# Mutating a minibinder against UPF0235 protein E6G27_06585

The binder covered a surface made mostly of loops on UPF0235 protein E6G27_06585, from Actinomycetota. Glycines, alanines and prolines offered exposed backbone and small nonpolar patches, bordered by several arginines, a lysine and a glutamate.

Target sequence: MVEDLFEIQPPATGSDGEEAIVLRVHVQPGAGRTAVSGRYGDALKVRVAAPPEGGRANAASRAFLAELMGVKQAQVELTSGESSRSKRFRITGVEPDDARRILDGAVAEATGGGRPGGPPGRPRGAH

The starting design was a 70-residue minibinder with two helices joined by a loop.

Starting sequence: MSEDEWEDLLAFVGYLLFKEYRDNGELPEGIDAANNKDYGAFIRQNRAEIEYLAEKDFDYYMEEYERAYQ

The predicted pose of the binder on its target:
């Protein structure tokens, strides 16, 4: 059974609070292109084409998630993990069922490319 | 080593190479150090050198990687 990659955060009681998802993300430095690379447990694994310097990787992650979900960057907020690879982003403006479909599709595309884990023994036999 | 672990190492080596070029004022024309898309382009343009360094000096870069993230 595959766990959801996010929690649903319902609107605040008695107010105009906005429903949100809180997406768990495992951010890795990328070797070229920002993209979903699969799952890391209950988190979305994303390789990010930005140096691992302070807010640069966070900014690239935020921009990527906004594009992935079809929302504006203002609707994506880093809520935990500013200095950690394990991050949480609160995203508004996307229905949870739609978010699930988008995320499942992105994970499937990343792993359905035909070689999870890739060829064994790459480093010493790479040339 | 898994492909995922290898890509992690390459990303780290690429970052070190980027820092070396940036700190010495040697970034290619068209690469703005502060621009994330340009960082990605730098890594892609130098992929062969990054792989060469990681293979040639594997133990060194693995020790540096572990020190940085362990």
């Amino acid at each position: 059974m595959v766990e959801d990659l996010f929690e649903i955060q319902p609107p605040a009681t008695g107010s105009d609070g906005e429903e949100a998802i809180v997406l768990r993300v495992h951010v890795q430095p990328g070797a070229g292109r920002t993209a979903v690379s699969g799952r890391y447990g209950d988190a979305l694994k994303v390789r990010v084409a930005a140096p691992p310097e302070g807010g640069r990787a966070n900014a690239a992650s935020r921009a990527f998630l906004a594009e992935l979900m079809g929302v504006k960057q203002a609707q994506v907020e880093l809520t935990s993990g500013e200095s950690s690879r394990s991050k949480r982003f609160r995203i508004t403006g996307v229905e949870p069922d739609d978010a699930r479909r988008i995320l499942d599709g992105a994970v499937a595309e990343a792993t359905g490319g035909g070689r999870p884990g890739g060829p064994p023994g790459r480093p010493r036999g790479a040339h | 080593m898994s492909e995922d672990e290898w890509e992690d190492l390459l990303a780290f080596v690429g970052y070190l190479l980027f820092k070396e070029y940036r700190d010495n004022g040697e970034l290619p024309e068209g690469i703005d150090a502060a621009n994330n898309k340009d960082y990605g382009a730098f890594i892609r343009q130098n992929r062969a050198e990054i792989e060469y360094l990681a293979e040639k000096d594997f133990d060194y870069y693995m020790e540096e990687y572990e020190r940085a993230y362990q």

All structures and changes in binding described here were computed, and none was checked by experiment. Each variant was made from the working design, meaning the best binder up to that point.

## 1. Positions 18 and 57

The first variant put tryptophan in place of Phe18, in the first helix, and tyrosine in place of Asp57, in the second. Neither original residue had a steady target contact.

Predicted affinity rose sharply, and this became the working design. Trp18 rested against target Pro51, while Tyr57 made no lasting contact. A broad aromatic ring suits proline's nonpolar ring and plausibly explained the gain, although the mutations were not tested separately.

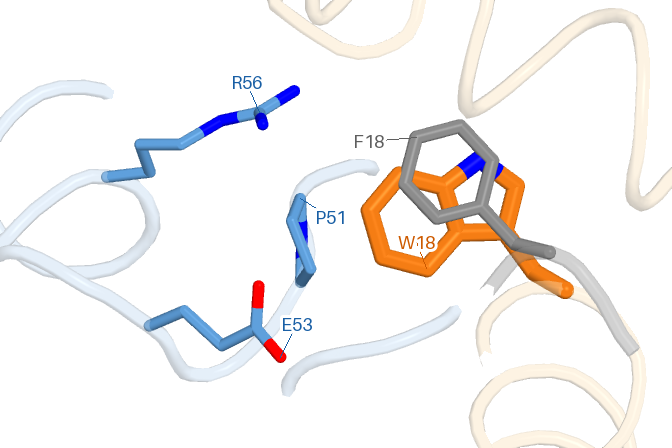
Tryptophan in place of Phe18 near target Pro51, Glu53 and Arg56, with the old side chain gray, the new one orange and target residues blue. Dashes in these pictures mark polar contacts in a single prediction; the description keeps to bonds found in a majority of the models.

## 2. Positions 43, 44 and 55

The second helix received arginine in place of Ile43, proline in place of Arg44 and aspartate in place of Glu55. Ile43 had touched target Ala31 and Gly32. Arg44 had lain against target Arg33 and hydrogen-bonded to the Gly32 backbone, while Glu55 had no steady partner.

Predicted affinity fell steeply, and no reliable binding pose emerged. Proline may have distorted the helix while removing a hydrogen bond, and Arg43 may have suited the small, uncharged patch poorly.

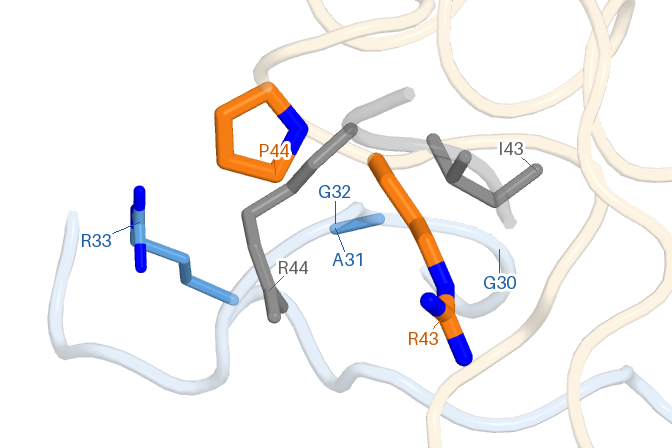
Arginine in place of Ile43 and proline in place of Arg44, overlaid on the earlier pose beside target Ala31, Gly32 and Arg33.

## 3. Positions 34 and 39

This variant carried valine in place of Ala34, a loop residue that grazed target Arg56, and phenylalanine in place of Tyr39, which sat against target Gly30, Ala49, Ala50 and Pro51.

A large fall in predicted affinity followed, and the binder's placement became uncertain. The tyrosine hydroxyl may have mattered, though no hydrogen bond to the target was seen, or branched valine may have strained the loop.

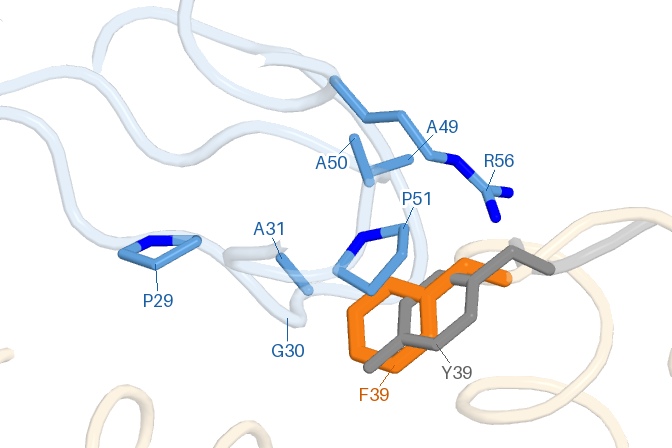
Phenylalanine in place of Tyr39, overlaid on the earlier pose near target Gly30, Ala49, Ala50 and Pro51.

## 4. Positions 22 and 36

Glycine went in place of Arg22, which formed a salt bridge with target Glu53, and tyrosine in place of Asn36, which touched target Ala50 and hydrogen-bonded to Arg56.

Predicted affinity dropped far below that of the working design, with no dependable model of the complex. Glycine cannot form the salt bridge and tends to loosen helices, while tyrosine may have been too large for asparagine's site.

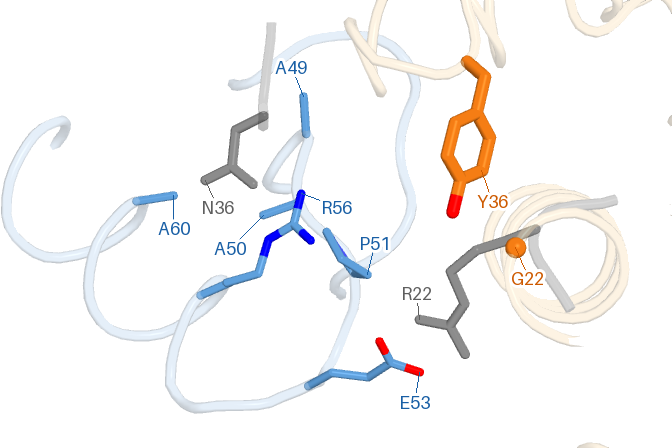
Tyrosine in place of Asn36 and glycine in place of Arg22, overlaid on the earlier pose near target Ala50, Glu53 and Arg56.

## 5. Positions 15, 43 and 69

The mutations were asparagine in place of Tyr15, serine in place of Ile43 and tryptophan in place of Tyr69. Tyr15 had covered target Pro51, Pro52 and Glu53, hydrogen-bonding to the last. Ile43 had met target Ala31 and Gly32, and Tyr69 target Arg85.

Predicted affinity fell heavily, and the pose was too uncertain to read contacts from. Small polar residues at 15 and 43 probably gave up nonpolar contact with two target loops.

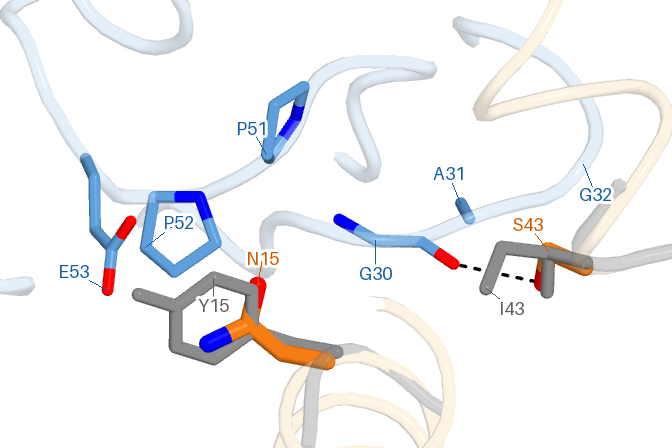
Asparagine in place of Tyr15 and serine in place of Ile43, with target Ala31, Gly32, Pro51, Pro52 and Glu53.

## 6. Positions 11 and 56

This variant had aspartate in place of Ala11, which touched target Gly30 from the first helix, and arginine in place of Lys56, which had no steady contact.

Predicted affinity was essentially unchanged, so neither mutation was kept. Asp11 reached target Gln28, Gly30 and Ala31 and formed a salt bridge with Arg47, while the new arginine found no partner. Binder Glu7 lost its contact with target Arg47. That loss, or the cost of stripping water from aspartate, may have offset the new bridge.

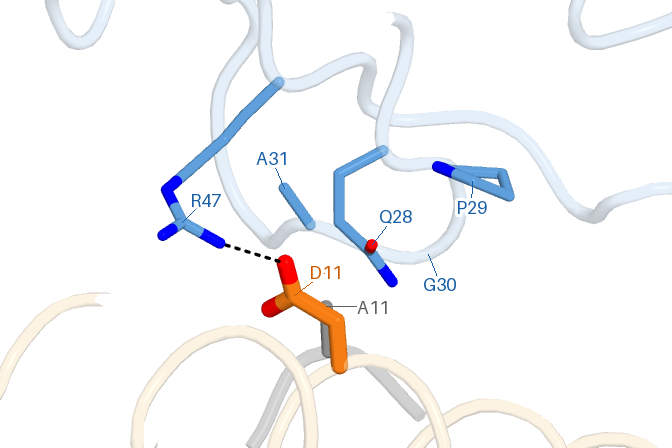
Aspartate in place of Ala11, with target Gln28, Gly30, Ala31 and Arg47.

## 7. Positions 6, 11 and 33

The binder took aspartate in place of Trp6, tryptophan in place of Ala11 and tyrosine in place of Ala33. Trp6 had rested on target Pro123 and Ala11 on target Gly30, while the backbone of Ala33 hydrogen-bonded to target Arg56.

The fall in predicted affinity was large, and no convincing pose remained. Tryptophan may have been too bulky so close to the target backbone, though losing the ring at 6 or altering the loop could also have been responsible.

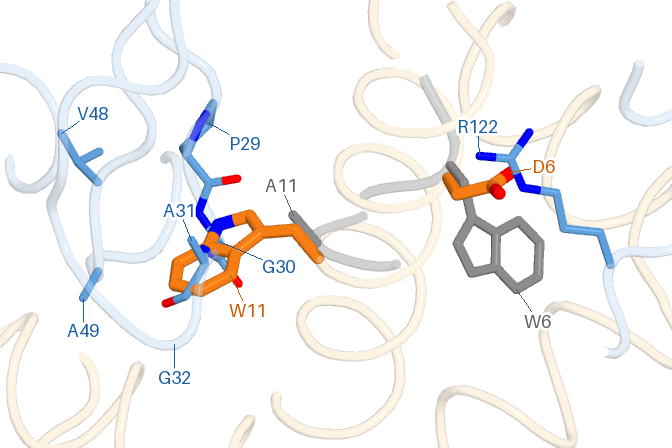
Tryptophan in place of Ala11 and aspartate in place of Trp6, overlaid on the earlier pose near target Pro29, Gly30 and Arg122.

## 8. Positions 11 and 34

Aspartate in place of Ala11, next to target Gly30, was paired with tyrosine in place of Ala34, which brushed target Arg56.

Predicted affinity held about level, and the working design stayed. Asp11 again bridged to target Arg47 and touched Gln28, Gly30 and Ala31. Tyr34 only skimmed target Arg56, suggesting that its ring was accommodated but added little.

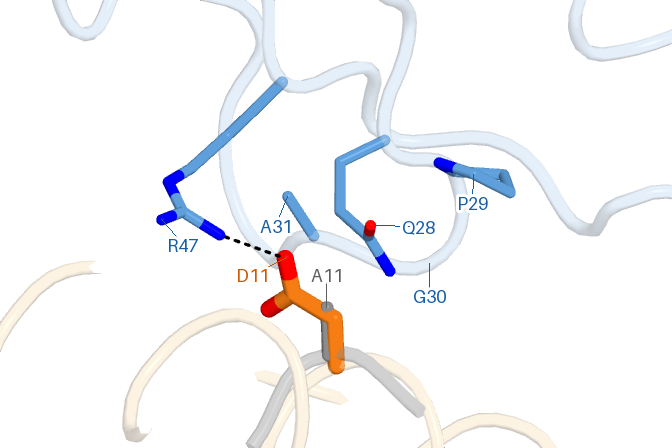
Aspartate in place of Ala11, beside target Gln28 through Ala31 and Arg47.

## 9. Positions 1 and 36

This variant put phenylalanine in place of Met1, which lightly touched target Arg122, and leucine in place of Asn36, the partner of target Ala50 and Arg56.

Predicted affinity fell sharply, and the binder could not be placed reliably. Leucine is close to asparagine in size but has no side-chain hydrogen-bonding group, making the bond to target Arg56 a likely casualty. An effect of Phe1 could not be excluded.

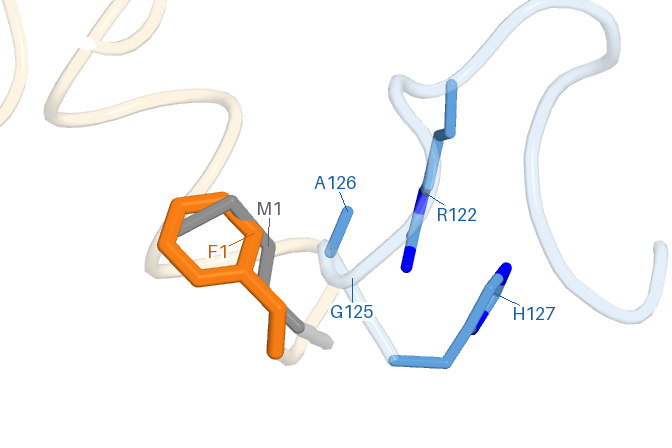
Phenylalanine in place of Met1, overlaid on the earlier pose near target Arg122 and His127.

## 10. Positions 4, 11 and 34

Glutamate in place of Asp4 joined aspartate in place of Ala11 and tyrosine in place of Ala34. Asp4 had formed salt bridges with target Lys45 and Arg47, plus a backbone hydrogen bond to Arg47. The alanines had lain by target Gly30 and Arg56, respectively.

Predicted affinity fell by a wide margin. Glu4 kept the Lys45 bridge and the backbone bond but lost the Arg47 bridge. Asp11 paired with target Arg47 without reaching Gln28, and binder Glu7 lost its Arg47 contact. Only Glu4 distinguished this from variant 8, so its extra methylene probably spoiled the geometry of the charge pairs.

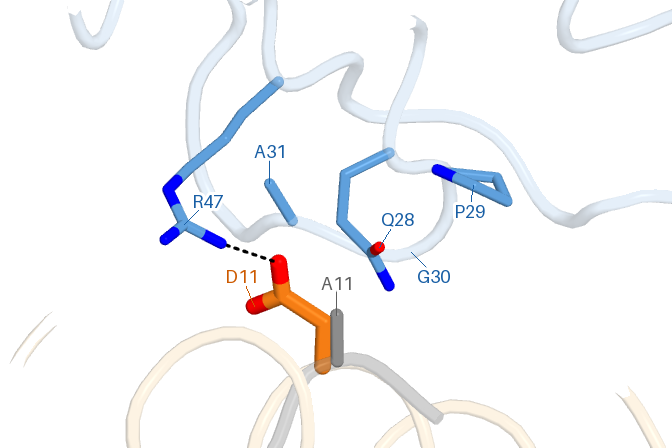
Aspartate in place of Ala11, near target Gly30, Ala31 and Arg47.

## 11. Positions 11, 56 and 61

The variant combined aspartate in place of Ala11, arginine in place of Lys56 and leucine in place of Tyr61, in the second helix. Of the old residues, only Ala11 had a steady contact, with target Gly30.

Predicted affinity rose, and all three mutations entered the working design. Asp11 made the same contacts as in variant 6, and binder Asp4 gained packing against target Lys45, while binder Glu7 lost its contact with target Arg47. Leu61 was the only difference from variant 6, so it made the difference in this background. Like binder Arg56, it had no steady target contact, leaving its benefit without a clear explanation.

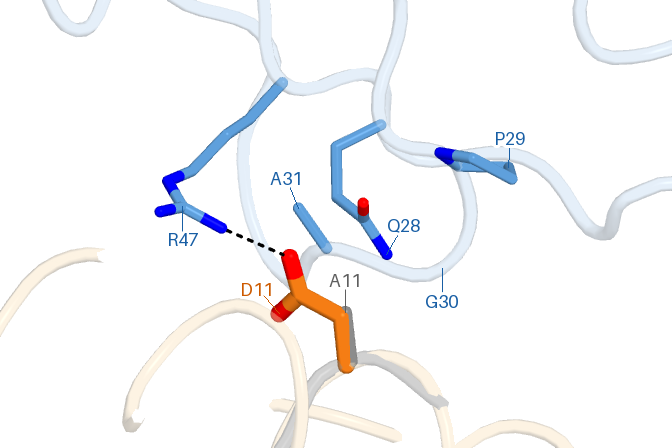
Aspartate in place of Ala11, among target Gln28, Pro29, Gly30, Ala31 and Arg47.

## 12. Positions 33 and 39

Tryptophan went in place of Ala33, whose backbone bonded to target Arg56, and valine in place of Tyr39, which now touched target Gly30, Ala50 and Pro51.

Against the new working design, predicted affinity fell greatly, with no trustworthy pose. Valine was probably too short to span two target loops as tyrosine had, and tryptophan may have displaced the binder's own loop.

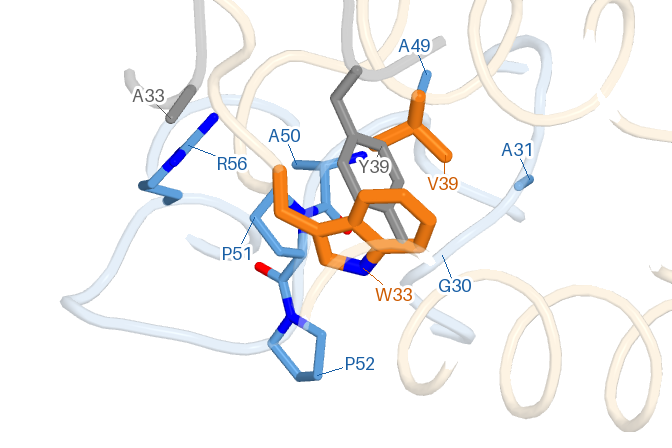
Valine in place of Tyr39 and tryptophan in place of Ala33, overlaid on the earlier pose near target Gly30, Ala50, Pro51 and Arg56.

## 13. Positions 1, 11 and 33

The mutations were isoleucine in place of Met1, histidine in place of Asp11 and tyrosine in place of Ala33. On the target, the old residues had respectively grazed Arg122, bridged to Arg47 and hydrogen-bonded to Arg56.

Predicted affinity dropped steeply, and the arrangement of the complex was unresolved. Histidine removed a negative charge and added bulk at a close contact. Every variant with an aromatic residue at 33 fared badly, though always alongside other mutations.

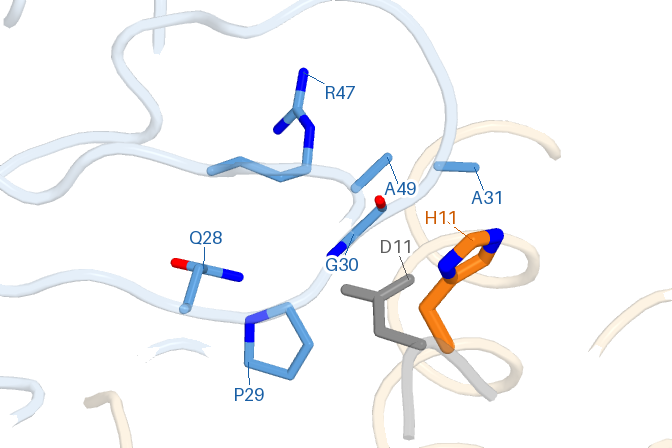
Histidine in place of Asp11, with target Gln28, Gly30, Arg47 and Ala49.

## 14. Positions 11 and 44

This variant had asparagine in place of Asp11, a salt-bridge partner of target Arg47, and lysine in place of Arg44, which contacted target Gly32 and Arg33.

Predicted affinity fell a long way, and no pose was well supported. Lost charge at 11 seemed an incomplete explanation, since alanine had served there earlier. Lysine may have failed to reproduce the hydrogen bond and packing of arginine's flat guanidinium group.

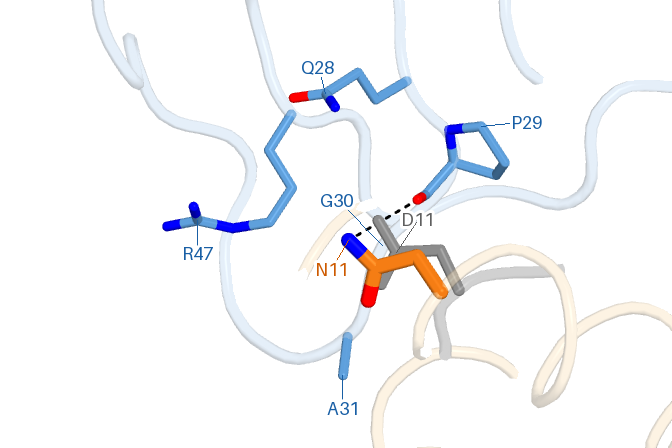
Asparagine in place of Asp11, with target Gln28, Gly30, Ala31 and Arg47.

## 15. Positions 9, 36 and 61

The binder received phenylalanine in place of Leu9, aspartate in place of Asn36 and tyrosine in place of Leu61. Only Asn36 had steadily engaged the target, at Ala50 and Arg56.

The result was a large fall in predicted affinity and an uncertain pose. Aspartate might have been expected to suit a nearby arginine, so asparagine's neutral amide may have mattered. However, the variant also reversed the helpful mutation at 61, and Phe9 could have disturbed the binder's fold.

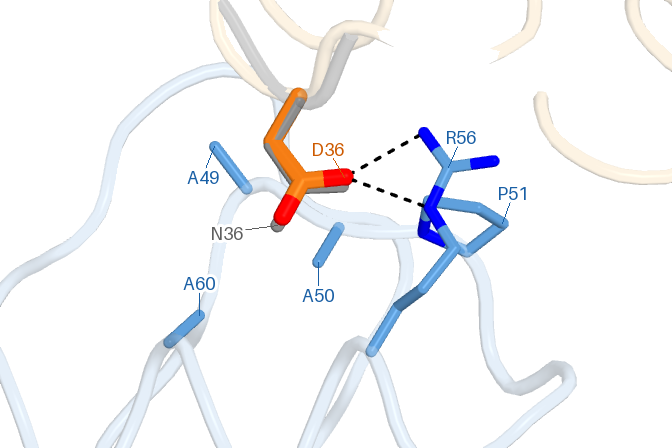
Aspartate in place of Asn36, with target Ala50, Arg56 and Ala60.

## 16. Positions 36, 45 and 58

The second helix took threonine in place of Asn36, asparagine in place of Gln45 and proline in place of Phe58. Asn36 had engaged target Ala50 and Arg56, Phe58 had lain against target Gly125 and His127, and Gln45 had no steady partner.

Predicted affinity fell sharply. Thr36 still touched target Ala50 but lacked the Arg56 hydrogen bond, and neither Pro58 nor Asn45 held a contact. Binder Glu7 and Tyr39 regained contacts with target Arg47 and Ala49, respectively. The lost interactions, perhaps with a proline kink in the helix, probably outweighed these gains.

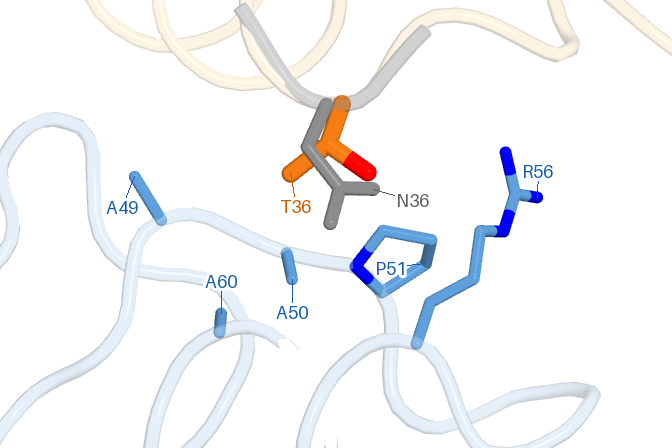
Threonine in place of Asn36, with target Ala49, Ala50 and Arg56.

## The final design

Variant 11 was the best overall, with predicted affinity far above that of the start and a confidently modeled interface. It carried Trp18 and Tyr57 from variant 1, together with Asp11, Arg56 and Leu61.

Final sequence: MSEDEWEDLLDFVGYLLWKEYRDNGELPEGIDAANNKDYGAFIRQNRAEIEYLAERYFDYLMEEYERAYQ

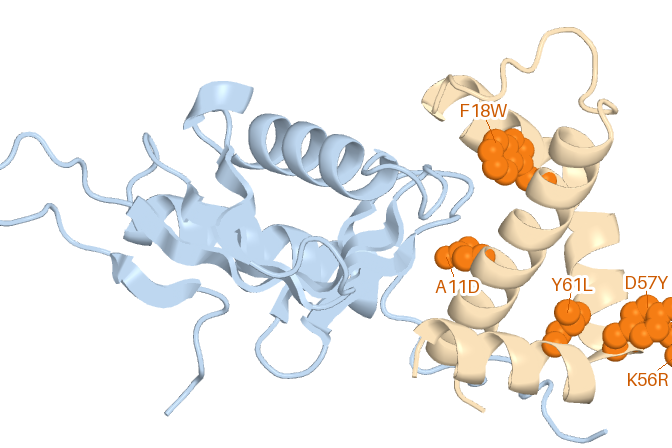
The final complex, with the target pale blue, the binder pale orange and side chains that differ from the start as orange spheres.

## What the target wants from a binder

The predictions favored short acidic side chains at binder positions 4 and 8, facing target Lys45 and Arg47. Position 11 accepted alanine or aspartate, whose extra salt bridge brought no clear gain. Aromatic Tyr15, Trp18 and Tyr39 gathered around target Pro51, and binder Arg22 paired with target Glu53. The favored designs also kept Ala33 and Asn36 hydrogen-bonded to target Arg56, and nonpolar Ile43 and hydrogen-bonding Arg44 against the loop around target Gly32. Leucine was preferred to tyrosine at 61 despite making no steady contact.

The predictions argued most directly against lengthening Asp4 to glutamate. With less certainty, because the mutations came in groups, they disfavored replacing Asn36, Tyr39 or Arg44, shrinking Tyr15, placing rings at 11 or 33, and introducing proline or glycine into the helices.